Interviewer: What surface does this antibody Fv cover?

Designer: A patch of helix, strand and loop on a glyoxalase family protein from Cereibacter, mixing charged and nonpolar side chains. The structures and outcomes here are all computed predictions about that interface, not measurements.

Interviewer: The target is: MIDQCSLHVTDLERSRCFYDAALGRLGIPTGRAARSGVHWVGDGVEAFSINEIRSGRNARQVREAHLAFVARSRPAVDAFHAAALRAGGRNDREPGLRPEYHPNYYAALVLDPDGHRIEAVCHTPD

The starting heavy chain (HC) and light chain (LC), each numbered sequentially, are: VH: EVQLQESGPGLVKPGGSLSLSCAASGFTFRNAWMSWVRQTPERGLEWVAYIPYDPDLSYAPSTVKGRFTVSRDNAKNTLYLQMNSLTSEDTAVYYCAARRIYQSLPFAYWGQGTLVTVSS VL: DIQMTQSPASLSASVGDRVTITCRASENIRNNVAWYQQKPGKSPKLLVYNANTLQEGVPSRFSGSGSGTDFSLTISSLQPEDFATYYCQHYYKMPWTFGSGTKLEIK

HC Pro52 rests against target Ala82. I'm worried P52L might wreck binding. Should I be?

Designer: Yes, binding is predicted to worsen sharply. No reliable pose emerges, so contacts can't explain why.

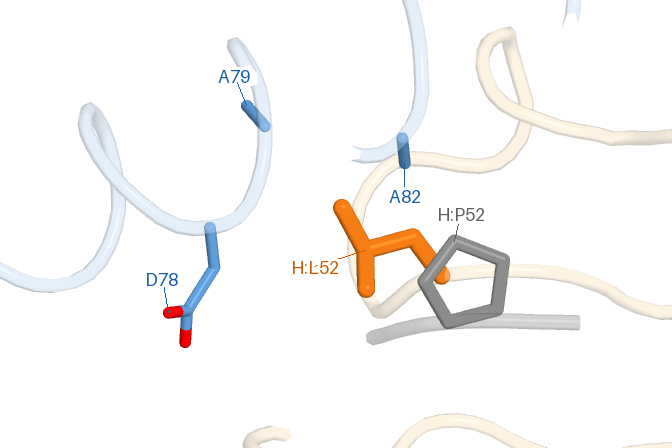
HC P52L near target Asp78, Ala79 and Ala82, with the old side chain gray, the new one orange and target residues blue. Only one of the repeated predictions is pictured each time, with dashes for its possible hydrogen bonds; only those that persist from model to model count as bonds in the text.

Interviewer: Take HC I101K/Y102V with LC R30N/Y92E. Ile101 touches target Asp78, Tyr102 touches Tyr106, Arg30 pairs with Asp92, and Tyr92 contacts Arg90, Asn91 and Leu111. Does this mutant bind less well than the starting design?

Designer: Yes, far less well in the prediction, with no dependable pose. Losing two aromatic rings and a salt bridge may be too much, but no single replacement can be blamed.

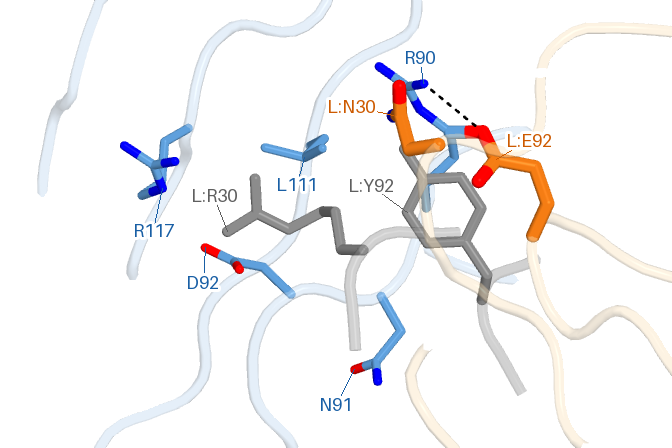
LC Y92E/R30N beside target Arg90, Asn91, Asp92, Leu111 and Arg117.

Interviewer: Would HC W33F/L57D/I101R/Y102H strengthen the grip? Besides the two positions just discussed, it changes Trp33, against target His81 and Pro95, and Leu57, against Arg25, Ala79, Ala82 and Ala83.

Designer: No, the predicted grip weakens, and the pose is uncertain. Aspartate may sit poorly among those alanines, though that's only one candidate.

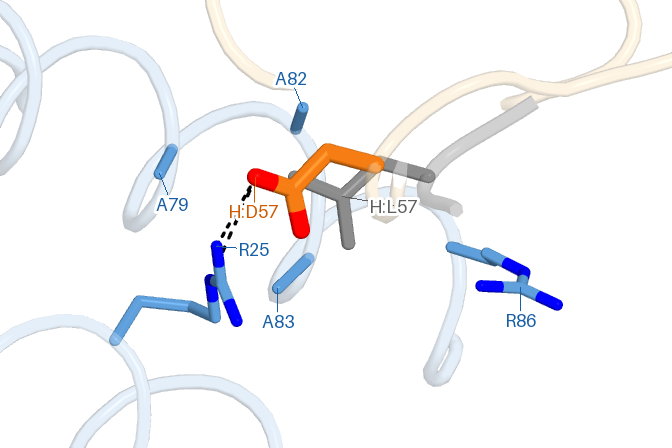
HC L57D near target Arg25, Ala79, Ala82, Ala83 and Arg86.

Interviewer: What's the likely effect of HC R30M/D54N/R99N with LC Y92F? HC Arg30 has no lasting contact, Asp54 pairs with target Arg25, Arg99 grazes Glu94, and LC Tyr92 lies on Arg90 and Leu111.

Designer: Likely a large loss in binding. There's no trustworthy pose, but neutralizing Asp54 rules out its salt bridge, which could contribute.

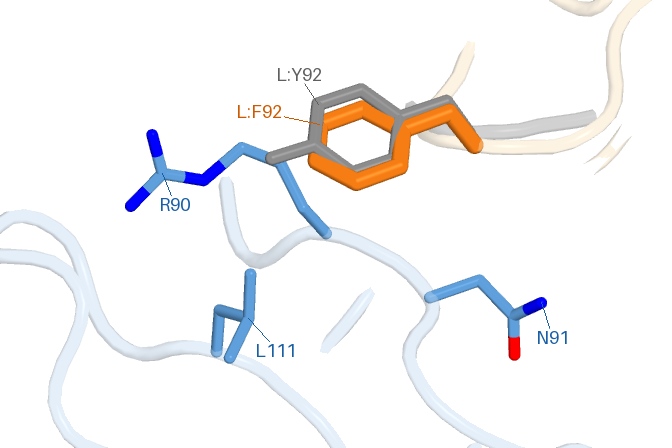
LC Y92F laid onto the earlier design's pose, with target Arg90, Asn91 and Leu111.

Interviewer: LC Tyr91 only brushes target Asn91 and Glu94. Should I worry about Y91R?

Designer: No, it should enhance binding, and it becomes the best design so far. Arg91 forms a salt bridge with Glu94, probably using a charge that tyrosine couldn't. HC Arg99 and Tyr102 also gain hydrogen bonds to the backbone of target Pro95 and Leu97, respectively, and HC Leu57 meets Arg86.

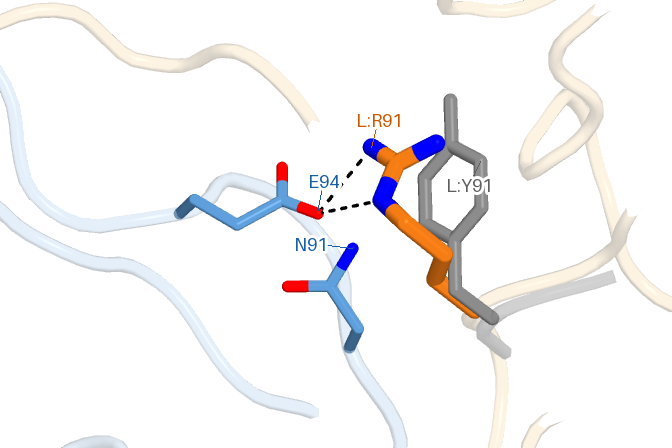
LC Y91R beside target Asn91 and Glu94.

Interviewer: HC P52Y/S58A/R99M/Y102D replaces those hydrogen-bonding residues, Arg99 and Tyr102, plus Pro52 on target Ala82 and Ser58, whose backbone bonds to Arg86. Does it bind less well than the best design so far?

Designer: Yes, much less well by prediction, without a credible pose. Tyr102 spans target Arg74, Leu97, Tyr106 and Asp126, and a small acid seems a poor substitute, though the effects can't be separated.

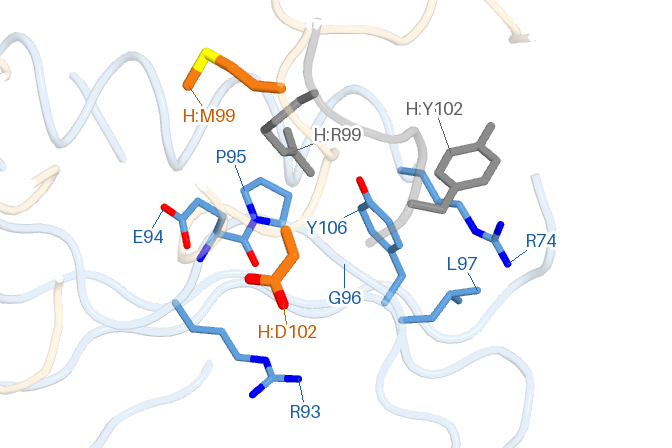
HC Y102D/R99M laid onto the earlier design's pose, with target Arg74, Arg93 through Leu97, and Tyr106.

Interviewer: LC Met94 leans on target Leu85. Would M94L tighten the hold?

Designer: Yes, predicted binding strengthens, and this replacement is carried forward too. Leu94 touches both Leu85 and Arg86, although HC Ser104 stops packing against Glu94. The branched side chain plausibly fits this helix surface better.

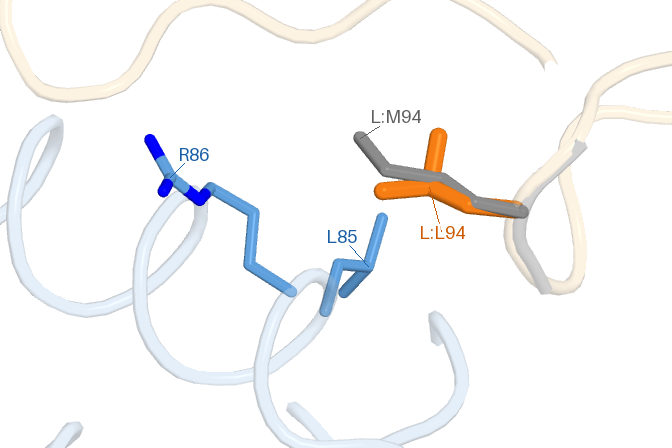
LC M94L beside target Leu85 and Arg86.

Interviewer: HC Tyr50 hardly reaches target Ala82. What would you expect from Y50Q?

Designer: Likely no real change in binding, so Tyr50 stays. Gln50 makes no persistent contact, while HC Tyr102 and Ser104 pick up packing against target Asp126 and Glu94. The ring apparently contributes little.

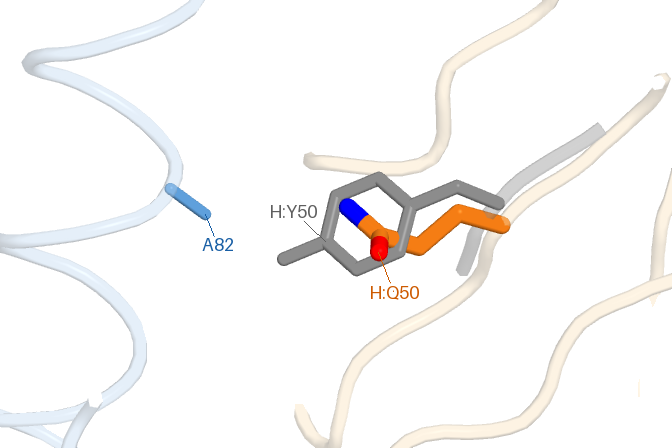
HC Y50Q near target Ala82.

Interviewer: LC Asn32 now just skims target Asn91. I'm worried N32T might hurt. Should I be?

Designer: Yes, binding is predicted to worsen. Threonine also only skims Asn91. LC Arg91 gains a backbone hydrogen bond there, but LC Tyr92 loses its packing on target Leu111, perhaps the costlier change.

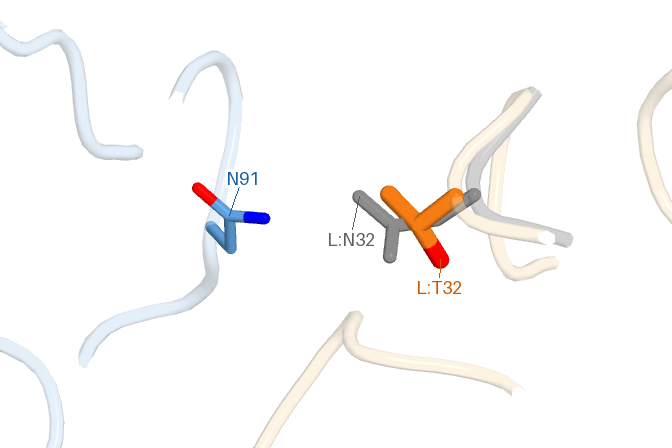
LC N32T beside target Asn91.

Interviewer: Consider HC P52I/D54E with LC Y92K/L94W. Pro52 now grazes target Ala82, Asp54 pairs with Arg25, Tyr92 covers Arg90 and Leu111, and Leu94 meets Leu85 and Arg86. Is this a weaker binder than the best design so far?

Designer: Yes, it's predicted to be far weaker, and no pose is convincing. Lysine might be repelled by Arg90, or tryptophan might be too bulky, but neither is tested alone.

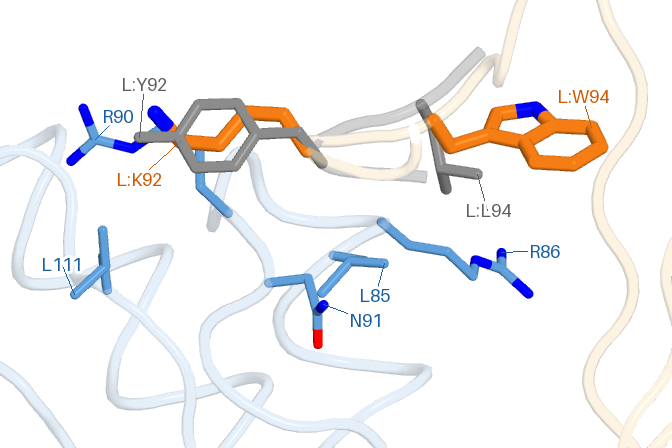
LC Y92K/L94W laid onto the earlier design's pose, with target Leu85, Arg86, Arg90, Asn91 and Leu111.

Interviewer: Would HC W33R/I101R with LC R91Y/K93S strengthen the grip? Trp33 touches target His81 and Pro95, Ile101 now touches Tyr106, Arg91 pairs with Glu94, and Lys93 brushes Gly89 and Arg90.

Designer: No, the modelled grip weakens greatly. HC Arg33 forms a salt bridge with Glu94, and HC Arg101 with Asp78 and Asp126, while LC Ser93 makes only glancing contact. But the LC Arg91 bridge, the His81 packing and HC Arg99's bond to Pro95 all go. New charge pairs apparently don't make up for that.

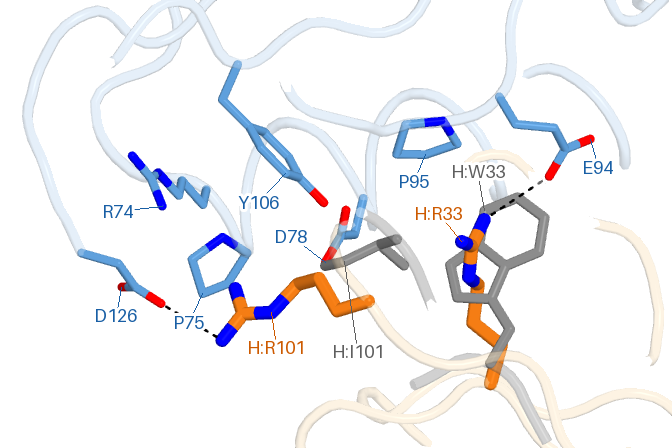
HC I101R/W33R with target Arg74, Pro75, Asp78, Glu94, Pro95, Tyr106 and Asp126.

Interviewer: Back to LC Asn32 and its light touch on target Asn91. What's the likely effect of N32L?

Designer: Likely a loss in binding. Leucine does pack against Asn91, and LC Arg91 again gains its backbone bond, but LC Arg30 and Tyr92 both lose contact with target Leu111. As with threonine, the cost may lie in disturbing the neighbors.

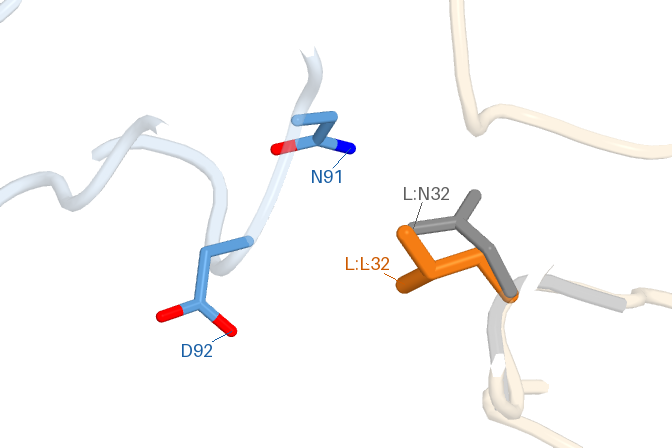
LC N32L beside target Asn91 and Asp92.

Interviewer: Now HC P52L with LC V33L/N52K/K93S. Pro52 grazes target Ala82, Lys93 grazes Gly89 and Arg90, and the other two make no lasting contact. Should I fear for binding?

Designer: No, it should improve, and all four replacements are kept. HC Leu52 packs against Asp78 and Ala82, and LC Ser93 hydrogen-bonds to Arg90, while LC Leu33 and Lys52 still make no steady contact. HC Tyr102 gains packing on target Asp126, and HC Leu57 loses Ala82. Removing a positive charge near Arg90 may help, but credit can't be assigned. P52L and K93S both appeared in poorer mutants, so context seems to matter.

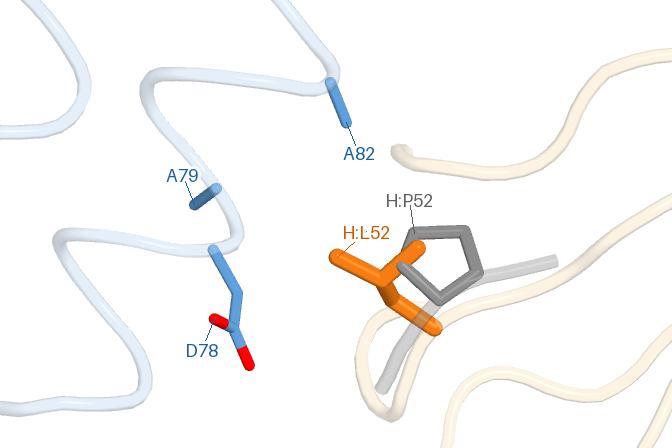
HC P52L near target Asp78, Ala79 and Ala82.

Interviewer: Take HC Y53L/D56Q/Y102L with LC E27Q. Tyr53 rests on target Pro75, Asp56's backbone bonds to Arg86, Tyr102 spans Arg74, Leu97, Tyr106 and Asp126, and Glu27 pairs with Arg90. Does it bind less well than the best design so far?

Designer: Yes, far less well in the prediction, with no reliable pose. Giving up two rings and a salt bridge together is a plausible cause.

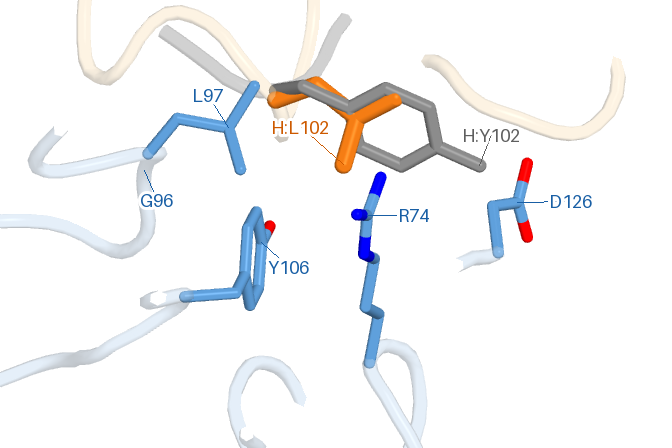
HC Y102L laid onto the earlier design's pose, with target Arg74, Gly96, Leu97, Tyr106 and Asp126.

Interviewer: Which design comes out best overall?

Designer: The one with HC P52L and LC V33L/N52K/Y91R/K93S/M94L. It's predicted to bind far better than the start, with a confidently modelled interface: VH: EVQLQESGPGLVKPGGSLSLSCAASGFTFRNAWMSWVRQTPERGLEWVAYILYDPDLSYAPSTVKGRFTVSRDNAKNTLYLQMNSLTSEDTAVYYCAARRIYQSLPFAYWGQGTLVTVSS VL: DIQMTQSPASLSASVGDRVTITCRASENIRNNLAWYQQKPGKSPKLLVYNAKTLQEGVPSRFSGSGSGTDFSLTISSLQPEDFATYYCQHRYSLPWTFGSGTKLEIK

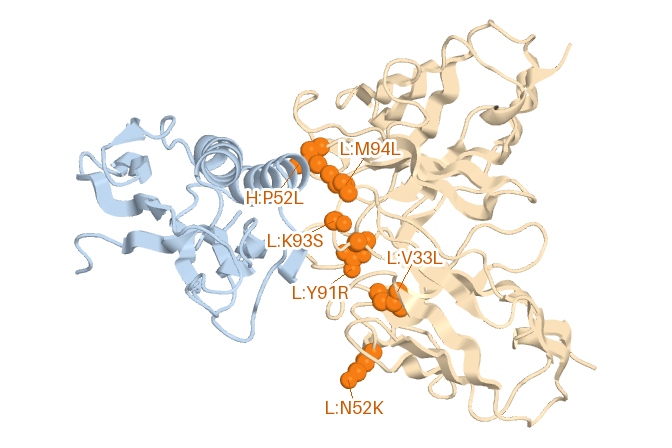
The whole final complex, with the target pale blue, the binder pale orange and side chains that differ from the start as orange spheres.

Interviewer: So what does this target want from a binder?

Designer: The predictions most clearly favor arginine at LC 91, facing target Glu94, and leucine at LC 94, against Leu85 and Arg86. They also favor keeping LC Asn32, which hydrogen-bonds to target Asn91 in the final model.

Support for the rest comes from modelled contacts and combined replacements. Aromatics at HC 33, HC 102 and LC 92 cover target His81, the Leu97 and Tyr106 patch, and Arg90 with Leu111, respectively. Acids at HC 54 and LC 27 meet target Arg25 and Arg90, LC Arg30 meets Asp92, and HC Arg99 bonds to the Pro95 backbone. Leucine at HC 52 and serine at LC 93 suit the final design but aren't gains everywhere.

The predictions argue against threonine or leucine at LC 32, replacing several of these anchors at once, and trading established contacts for extra salt bridges.